# A nanobody against 50S ribosomal protein L7ae

The target is 50S ribosomal protein L7ae from Oscillospiraceae.

Target sequence: MKNSKRRWRKVNDRLLNFLGLCRRAGKMKIGCDTVIESVELKNAKLVLLANDISENTKKKVISAISGTTYEILDYSKDELSFALGKTCAVLSVEDEGFAKKLSELISNKGGTLND

Starting nanobody, numbered sequentially rather than by an antibody scheme: QVQLVESGGGLVQAGGSLRLSCAASGRTSSLAAMGWFRQAQGKEREFVATIIFGTGRTYYTNSVKGRFTISRDDATNTVYLQMNSLKPEDTAIYYCAAARYLSISGRGLEEEYDYWGQGTQVTVSS

In silico complex, binder last:
Amino acid sequence: MKNSKRRWRKVNDRLLNFLGLCRRAGKMKIGCDTVIESVELKNAKLVLLANDISENTKKKVISAISGTTYEILDYSKDELSFALGKTCAVLSVEDEGFAKKLSELISNKGGTLND
Amino acid sequence: QVQLVESGGGLVQAGGSLRLSCAASGRTSSLAAMGWFRQAQGKEREFVATIIFGTGRTYYTNSVKGRFTISRDDATNTVYLQMNSLKPEDTAIYYCAAARYLSISGRGLEEEYDYWGQGTQVTVSS
């Protein structure tokens, strides 16, 4: 059980590292209300959620991000917060280039569907 | 609400080409993606391709890669599926689908798509 998470983290260290790059480049917004605003202003290109956010928060975010793609990551709030150096359950990516690369990393982990 | 209307289906010889169109009307500004599913007789409906509106990124099921191209005309809210090098196994009813919210990992799952067209028949004869 936990061994598959360790293997998954090893494969997806590139994902967490790239999220860190995105934040340092100033192309990320963090927080439920901040992300919803990011989408409303049409700045958000991709919305990412921790896998252990509450169902109420998840419903609030997803219903408010119409027209934007999203992913529920296989990282907890704690894992994202540690990697980003800030409390994070919900984030938006505000740059098309970062969003495309993150989407590639996310879509390739499943192995069944390819771009 | 969003309405989807497919067109362009028909009968074609193996190795031939068809272009399907899907015109979207209604509250189309709320859509994150549009795509195509197909259902062969006696089989479950399966994902074919989708295009993401915000990034222009496209995704395909493996069996159509290199043969099918999905594209969008932003001005007319119309999505196309160019189908080249058609094979008899491509015979199916093709459905246009649209999503207000689409997760990247769920892009091939029917339940991620909110709106559906009536379908258009594609028949590829050998």

All structures and binding outcomes here are computed predictions, not laboratory measurements.

## CDR2 beside the target's Thr69

If I52V is tested, it is expected to come out level with the starting design, our incumbent. Ile52, in the binder's CDR2, rests against Thr69 in a target loop, and the shorter valine still reaches it. Elsewhere, binder Thr55 meets target Ala99 and binder Tyr59 meets target Ser107, while binder Ile104 leaves target Leu46. The incumbent stays.

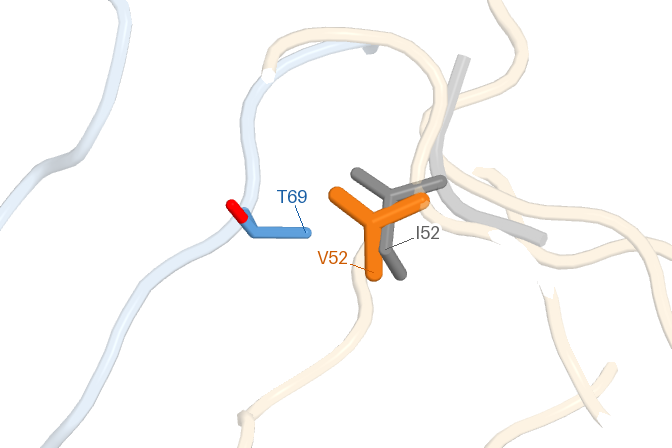
I52V beside target Thr69, with the old side chain gray, the new one orange and the target blue. Dashes in these pictures mark polar contacts in a single prediction; some don't hold up in repeat predictions, and the text doesn't count them.

## CDR3 along the target's strand and helix

Against the incumbent, I104L is predicted to bind more weakly. The binder's Ile104 nestles among target Leu46 and the target's helical Ser103, Ile106 and Ser107, while its backbone hydrogen-bonds to the target strand at Tyr70 and Glu71. The leucine variant cannot be placed reliably. Since both side chains are hydrophobic and equal in size, the position of the branch probably matters.

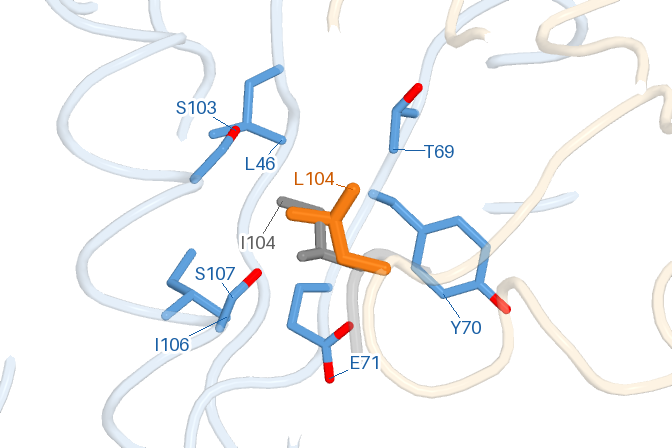
I104L among target Leu46, Tyr70, Glu71, Ser103, Ile106 and Ser107.

In a word, the prediction for I104P is worse. No dependable binding arrangement emerges here either. Proline lacks a backbone NH and restricts the chain's shape, so it may disturb both strand pairing and packing. The binder keeps Ile104.

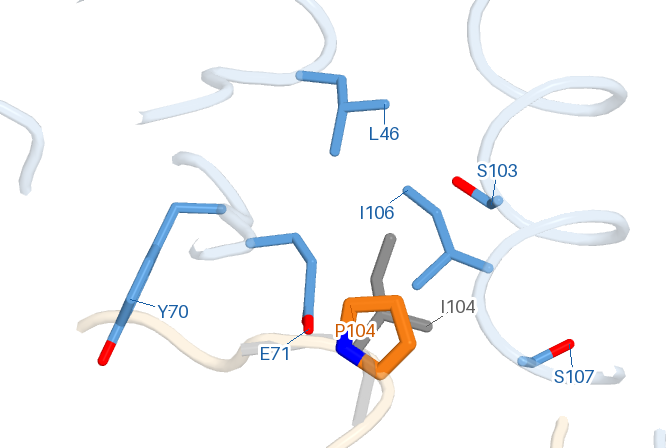
I104P laid onto the earlier design's pose, with target Leu46, Tyr70, Glu71 and Ile106.

If R107S is tested, the prediction is that it falls behind the incumbent. The binder's Arg107 stretches from CDR3 to lie against target Ser107 and Leu113. Serine is probably too short to do the same, though the variant's placement is too uncertain to confirm this.

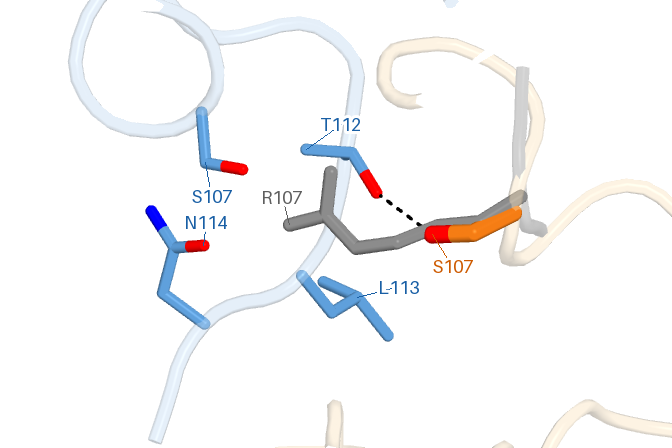
R107S near target Ser107, Thr112, Leu113 and Asn114.

## CDR2 facing the target's helix

T55I versus the incumbent: stronger predicted binding. The binder's Thr55 only grazes target Lys45, Glu96 and Lys100; isoleucine also brushes target Ala99 and Ser103. Trading a hydroxyl for more hydrocarbon may suit the alanine and the nonpolar stems of its charged neighbours.

Other contacts shift too. Binder Tyr59 gains target Ser107, binder Ile104 trades target Leu46 for Thr69, and binder Asn62 loses its hydrogen bond to target Asn114. This variant becomes the incumbent.

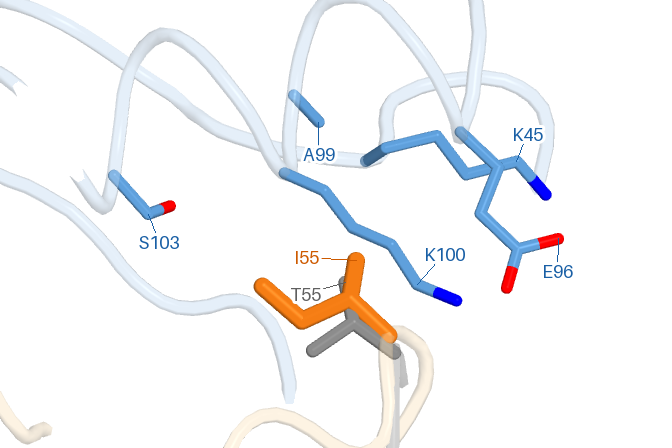
T55I facing target Lys45, Glu96, Ala99, Lys100 and Ser103.

## CDR3 around the target's Tyr70 and beyond

One word for the predicted effect of Y101F is neutral. At binder position 101, either ring lies against target Ile62, Ser63 and Ser66, where a helix gives way to a loop, so the tyrosine hydroxyl appears dispensable. Binder Ile55 also settles against target Lys45, but the change is not carried forward.

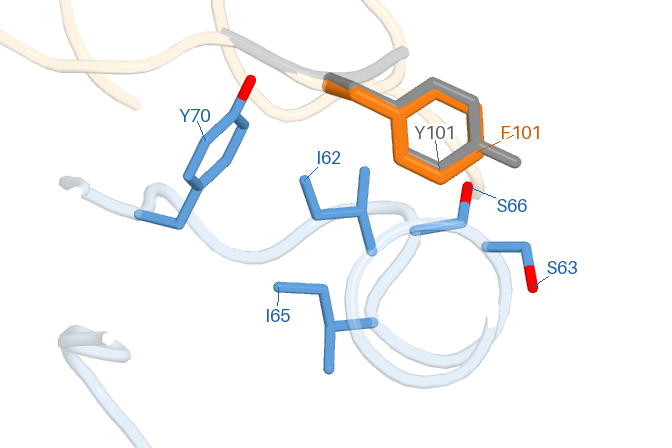
Y101F beside target Ile62, Ser63, Ile65, Ser66 and Tyr70.

If S105T is tested, it is expected to trail the incumbent. The binder's Ser105 hydrogen-bonds to target Glu71 through both backbone and side chain. Threonine preserves those bonds and adds packing against target Glu71 and Gly110, so the contacts do not explain the decline.

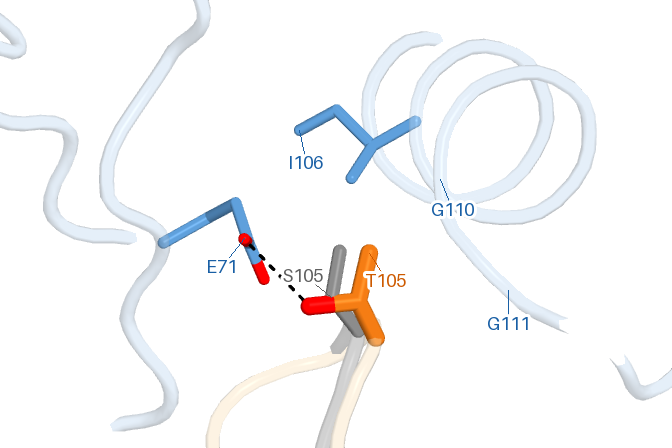
S105T with target Glu71, Ile106, Gly110 and Gly111.

Compared with the incumbent, S105G gives far weaker predicted binding. Glycine removes the hydroxyl that bonds to target Glu71 and makes the backbone more flexible. Either could contribute, and no trustworthy complex is available to separate them.

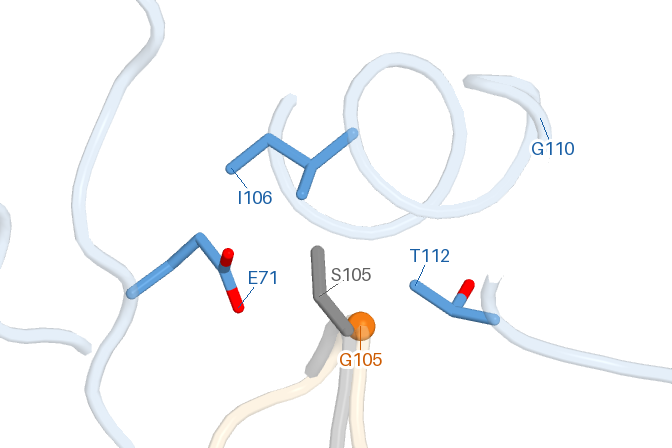
S105G with target Glu71, Ile106, Gly110 and Thr112.

R107S, now on the design carrying Ile55, has a one-word forecast: worse. Here the binder's arginine leans on target Ser107, whereas serine finds no lasting partner. Binder Tyr59 also loses target Ser107. Binder Arg57 gains a salt bridge to target Asp115, and binder Lys65 meets target Asn114, but these apparently do not compensate.

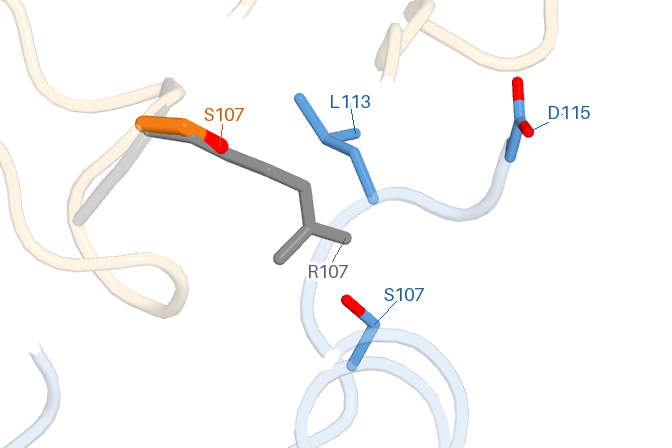
R107S near target Ser107, Leu113 and Asp115.

If L102T is tested, it is expected to finish far behind the incumbent. The binder's Leu102 pairs backbone to backbone with target Tyr70. Threonine could in principle make that bond, yet the variant has no reliable docked position. A larger nonpolar side chain may help seat this stretch of CDR3.

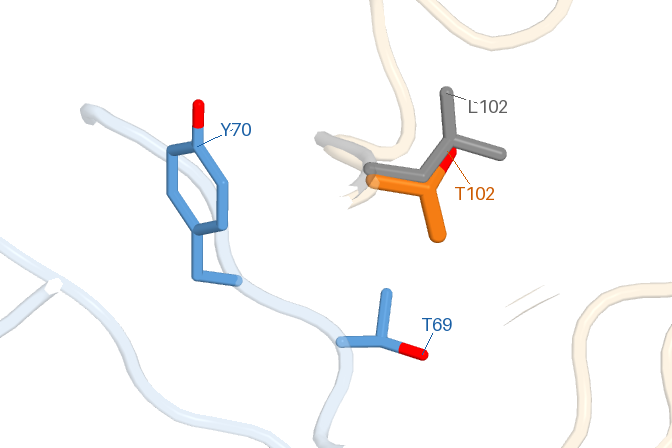
L102T beside target Thr69 and Tyr70.

S105A versus the incumbent: far weaker in the prediction. Alanine cannot make serine's side-chain hydrogen bond to target Glu71, and the complex becomes uncertain. Because alanine lacks glycine's unusual flexibility, the lost side-chain interaction is the likelier explanation for both results.

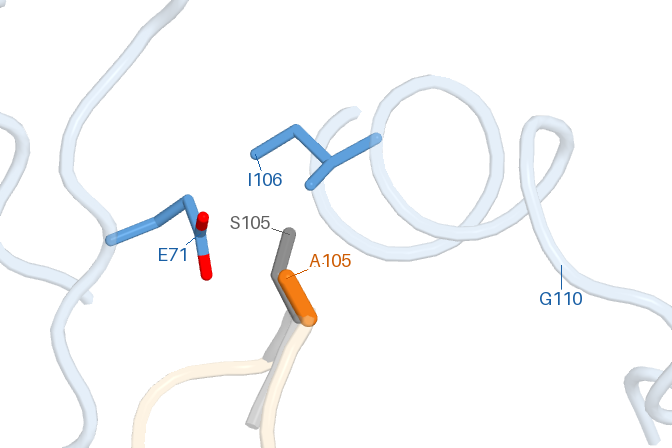
S105A with target Glu71, Ile106 and Gly110.

Put briefly, S103G is predicted to be much worse. The binder's Ser103 sits against target Tyr70, and with glycine the nanobody has no convincing placement. Removing the side chain may both cost that contact and loosen the segment paired with the target strand.

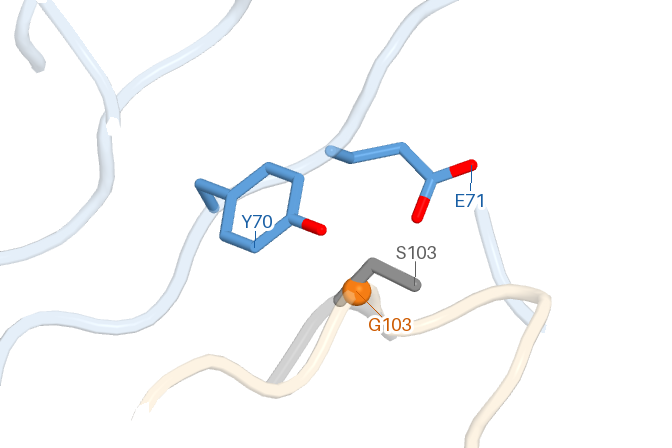
S103G beside target Tyr70 and Glu71.

## The target's Ala99 patch and strand edge

If I55S is tested, it is expected to land well behind the incumbent. The binder's Ile55 skims the target surface around Ala99, while the serine variant yields no dependable complex. Isoleucine ahead of threonine, with serine also far behind isoleucine, suggests that nonpolar bulk matters at this CDR2 position even when contact is light.

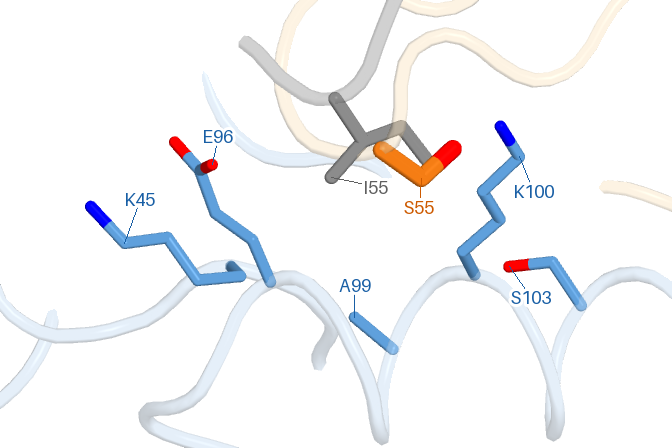
I55S facing target Lys45, Glu96, Ala99, Lys100 and Ser103.

Next to the incumbent, S103P is predicted to bind far more weakly. The binder serine that touches target Tyr70 is replaced, and the new contacts cannot be established. Proline stiffens the chain where glycine loosens it, so the shared setback may reflect the loss of serine itself.

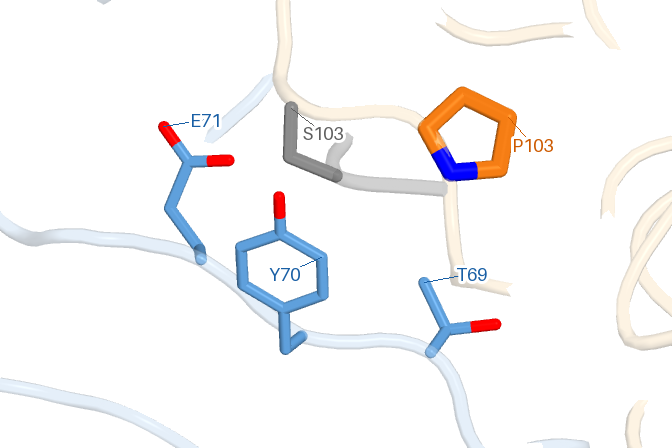
S103P laid onto the earlier design's pose, with target Thr69, Tyr70 and Glu71.

Summed up in a word, the computed outcome of S105K is worse. The binder's new lysine retains the backbone hydrogen bond to target Glu71 and lies against target Glu71 and Ile106. However, the side-chain hydrogen bond disappears, and no salt bridge replaces it despite the opposite charges. Binder Tyr101 gains contact with target Tyr70. Lysine's packing may explain why it costs less than alanine or glycine.

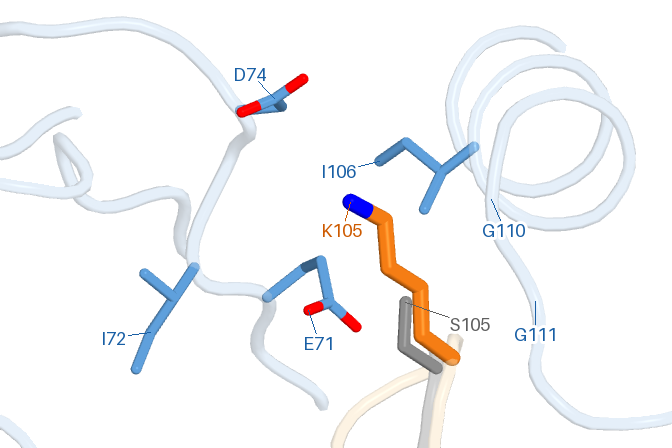
S105K among target Glu71, Ile72, Asp74 and Ile106.

If L102F is tested, it is expected to come out far ahead of the incumbent. The binder's Phe102 keeps leucine's backbone bond to target Tyr70 and adds packing against target Thr69. Together with the threonine result, this suggests that a broad hydrophobic side chain suits the site. Binder Ile55 also closes onto target Glu96 and Ala99, while binder Ser30 loses a backbone hydrogen bond to target Ser66. The incumbent now carries T55I and L102F.

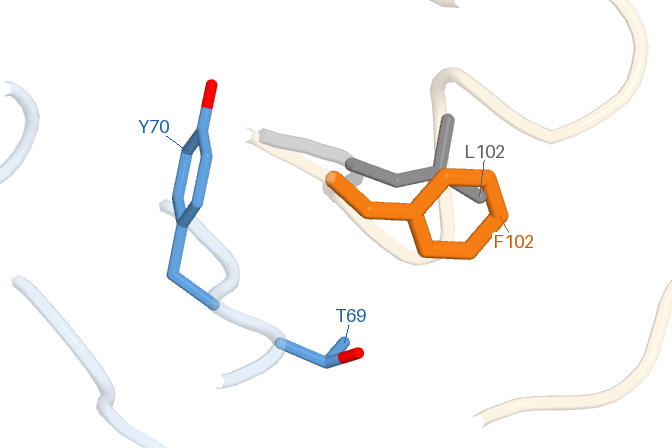
L102F beside target Thr69 and Tyr70.

## Across CDR1 and CDR2

S30L, I52E, I55D and Y59F together versus the incumbent: far weaker predicted binding. In CDR1, Leu30 loses serine's backbone bond to target Gly67 and merely brushes target Ser66. In CDR2, Glu52 hydrogen-bonds to target Thr69 instead of packing against it. Binder Asp55 gives up isoleucine's packing and puts negative charge near target Glu96. Binder Phe59 lacks the hydroxyl that bonds to the backbone of target Ser103, and only grazes target Ser107 and Asn114.

Binder Ala32, Arg57 and Arg100 also lose interactions with target Thr68, Glu104 and Gly67, respectively. Repulsion and lost packing are plausible causes, but no single change can take the blame. None is kept.

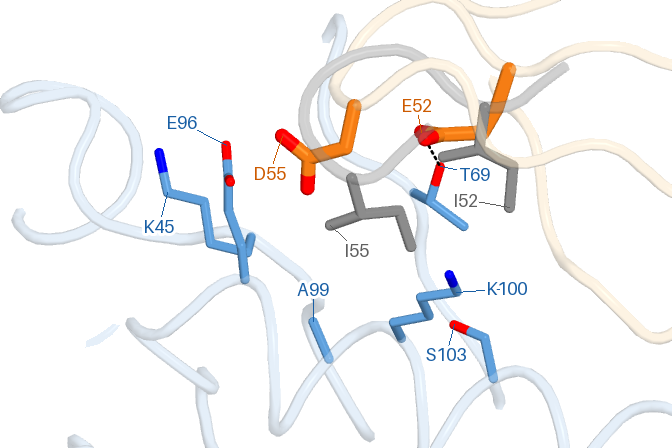
I55D and I52E with target Lys45, Thr69, Glu96 and Ala99.

## CDR3 across the target's loop and Tyr70

For Y101V, S105T, G106R and E112V together, the prediction in a word is better. Binder Val101 rests on target Ile65 and Tyr70, replacing tyrosine's contacts with target Ile62, Ser63 and Ser66. Binder Thr105 keeps the hydrogen bonds to target Glu71 and adds packing there. Binder Arg106 hydrogen-bonds to target Tyr70, where glycine has no steady partner. Binder Val112 loses glutamate's faint contact with that tyrosine.

Binder Arg100 also gains packing and a hydrogen bond at target Ser66, binder Tyr59 reaches target Asp115, and binder Ile104 loses its backbone bond to target Tyr70. Fuller side-chain coverage of Tyr70 may help, but credit belongs to the combination: S105T alone is unfavourable on an earlier incumbent. All four changes are kept.

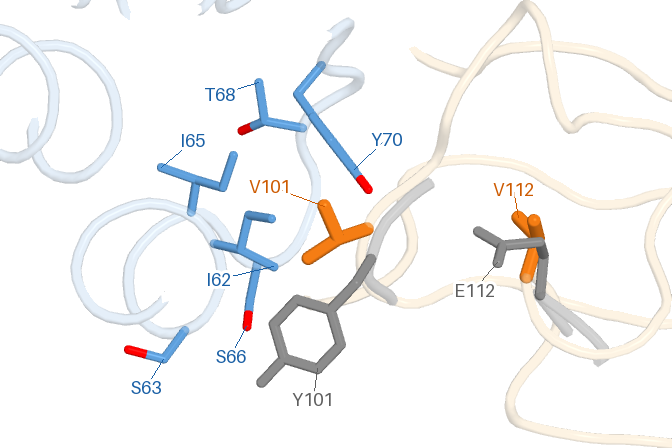
Y101V and E112V with target Ile62, Ser63, Ile65, Ser66 and Tyr70.

## The whole interface

The best design carries T55I, Y101V, L102F, S105T, G106R and E112V. It is predicted to bind far better than the start, with a confidently modelled interface.

Final sequence: QVQLVESGGGLVQAGGSLRLSCAASGRTSSLAAMGWFRQAQGKEREFVATIIFGIGRTYYTNSVKGRFTISRDDATNTVYLQMNSLKPEDTAIYYCAAARVFSITRRGLEEVYDYWGQGTQVTVSS

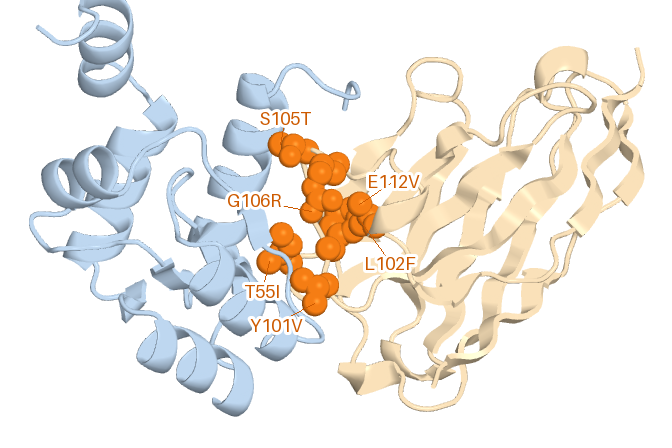
The final complex, with the target pale blue, the binder pale orange and side chains that differ from the start as orange spheres.

The predictions favor a CDR3 that follows the target from Ser66 to Glu71, combining backbone hydrogen bonds with fitted side chains. On the binder, that means a large aromatic at 102, serine at 103, isoleucine at 104 and arginine's reach at 107. Position 105 does best with a hydroxyl for target Glu71: serine among single changes, or threonine alongside Val101, Arg106 and Val112. In that combination, position 101 needs no ring.

In CDR2, the predictions favor nonpolar bulk at 55 against target Ala99, and accept isoleucine or valine at 52. They disfavor small polar replacements at binder positions 55, 102 and 107, glycine or proline at 103, leucine or proline at 104, and glycine, alanine or lysine at 105. Negative charge beside target Glu96 also looks worth avoiding, though that evidence comes only from a combined variant.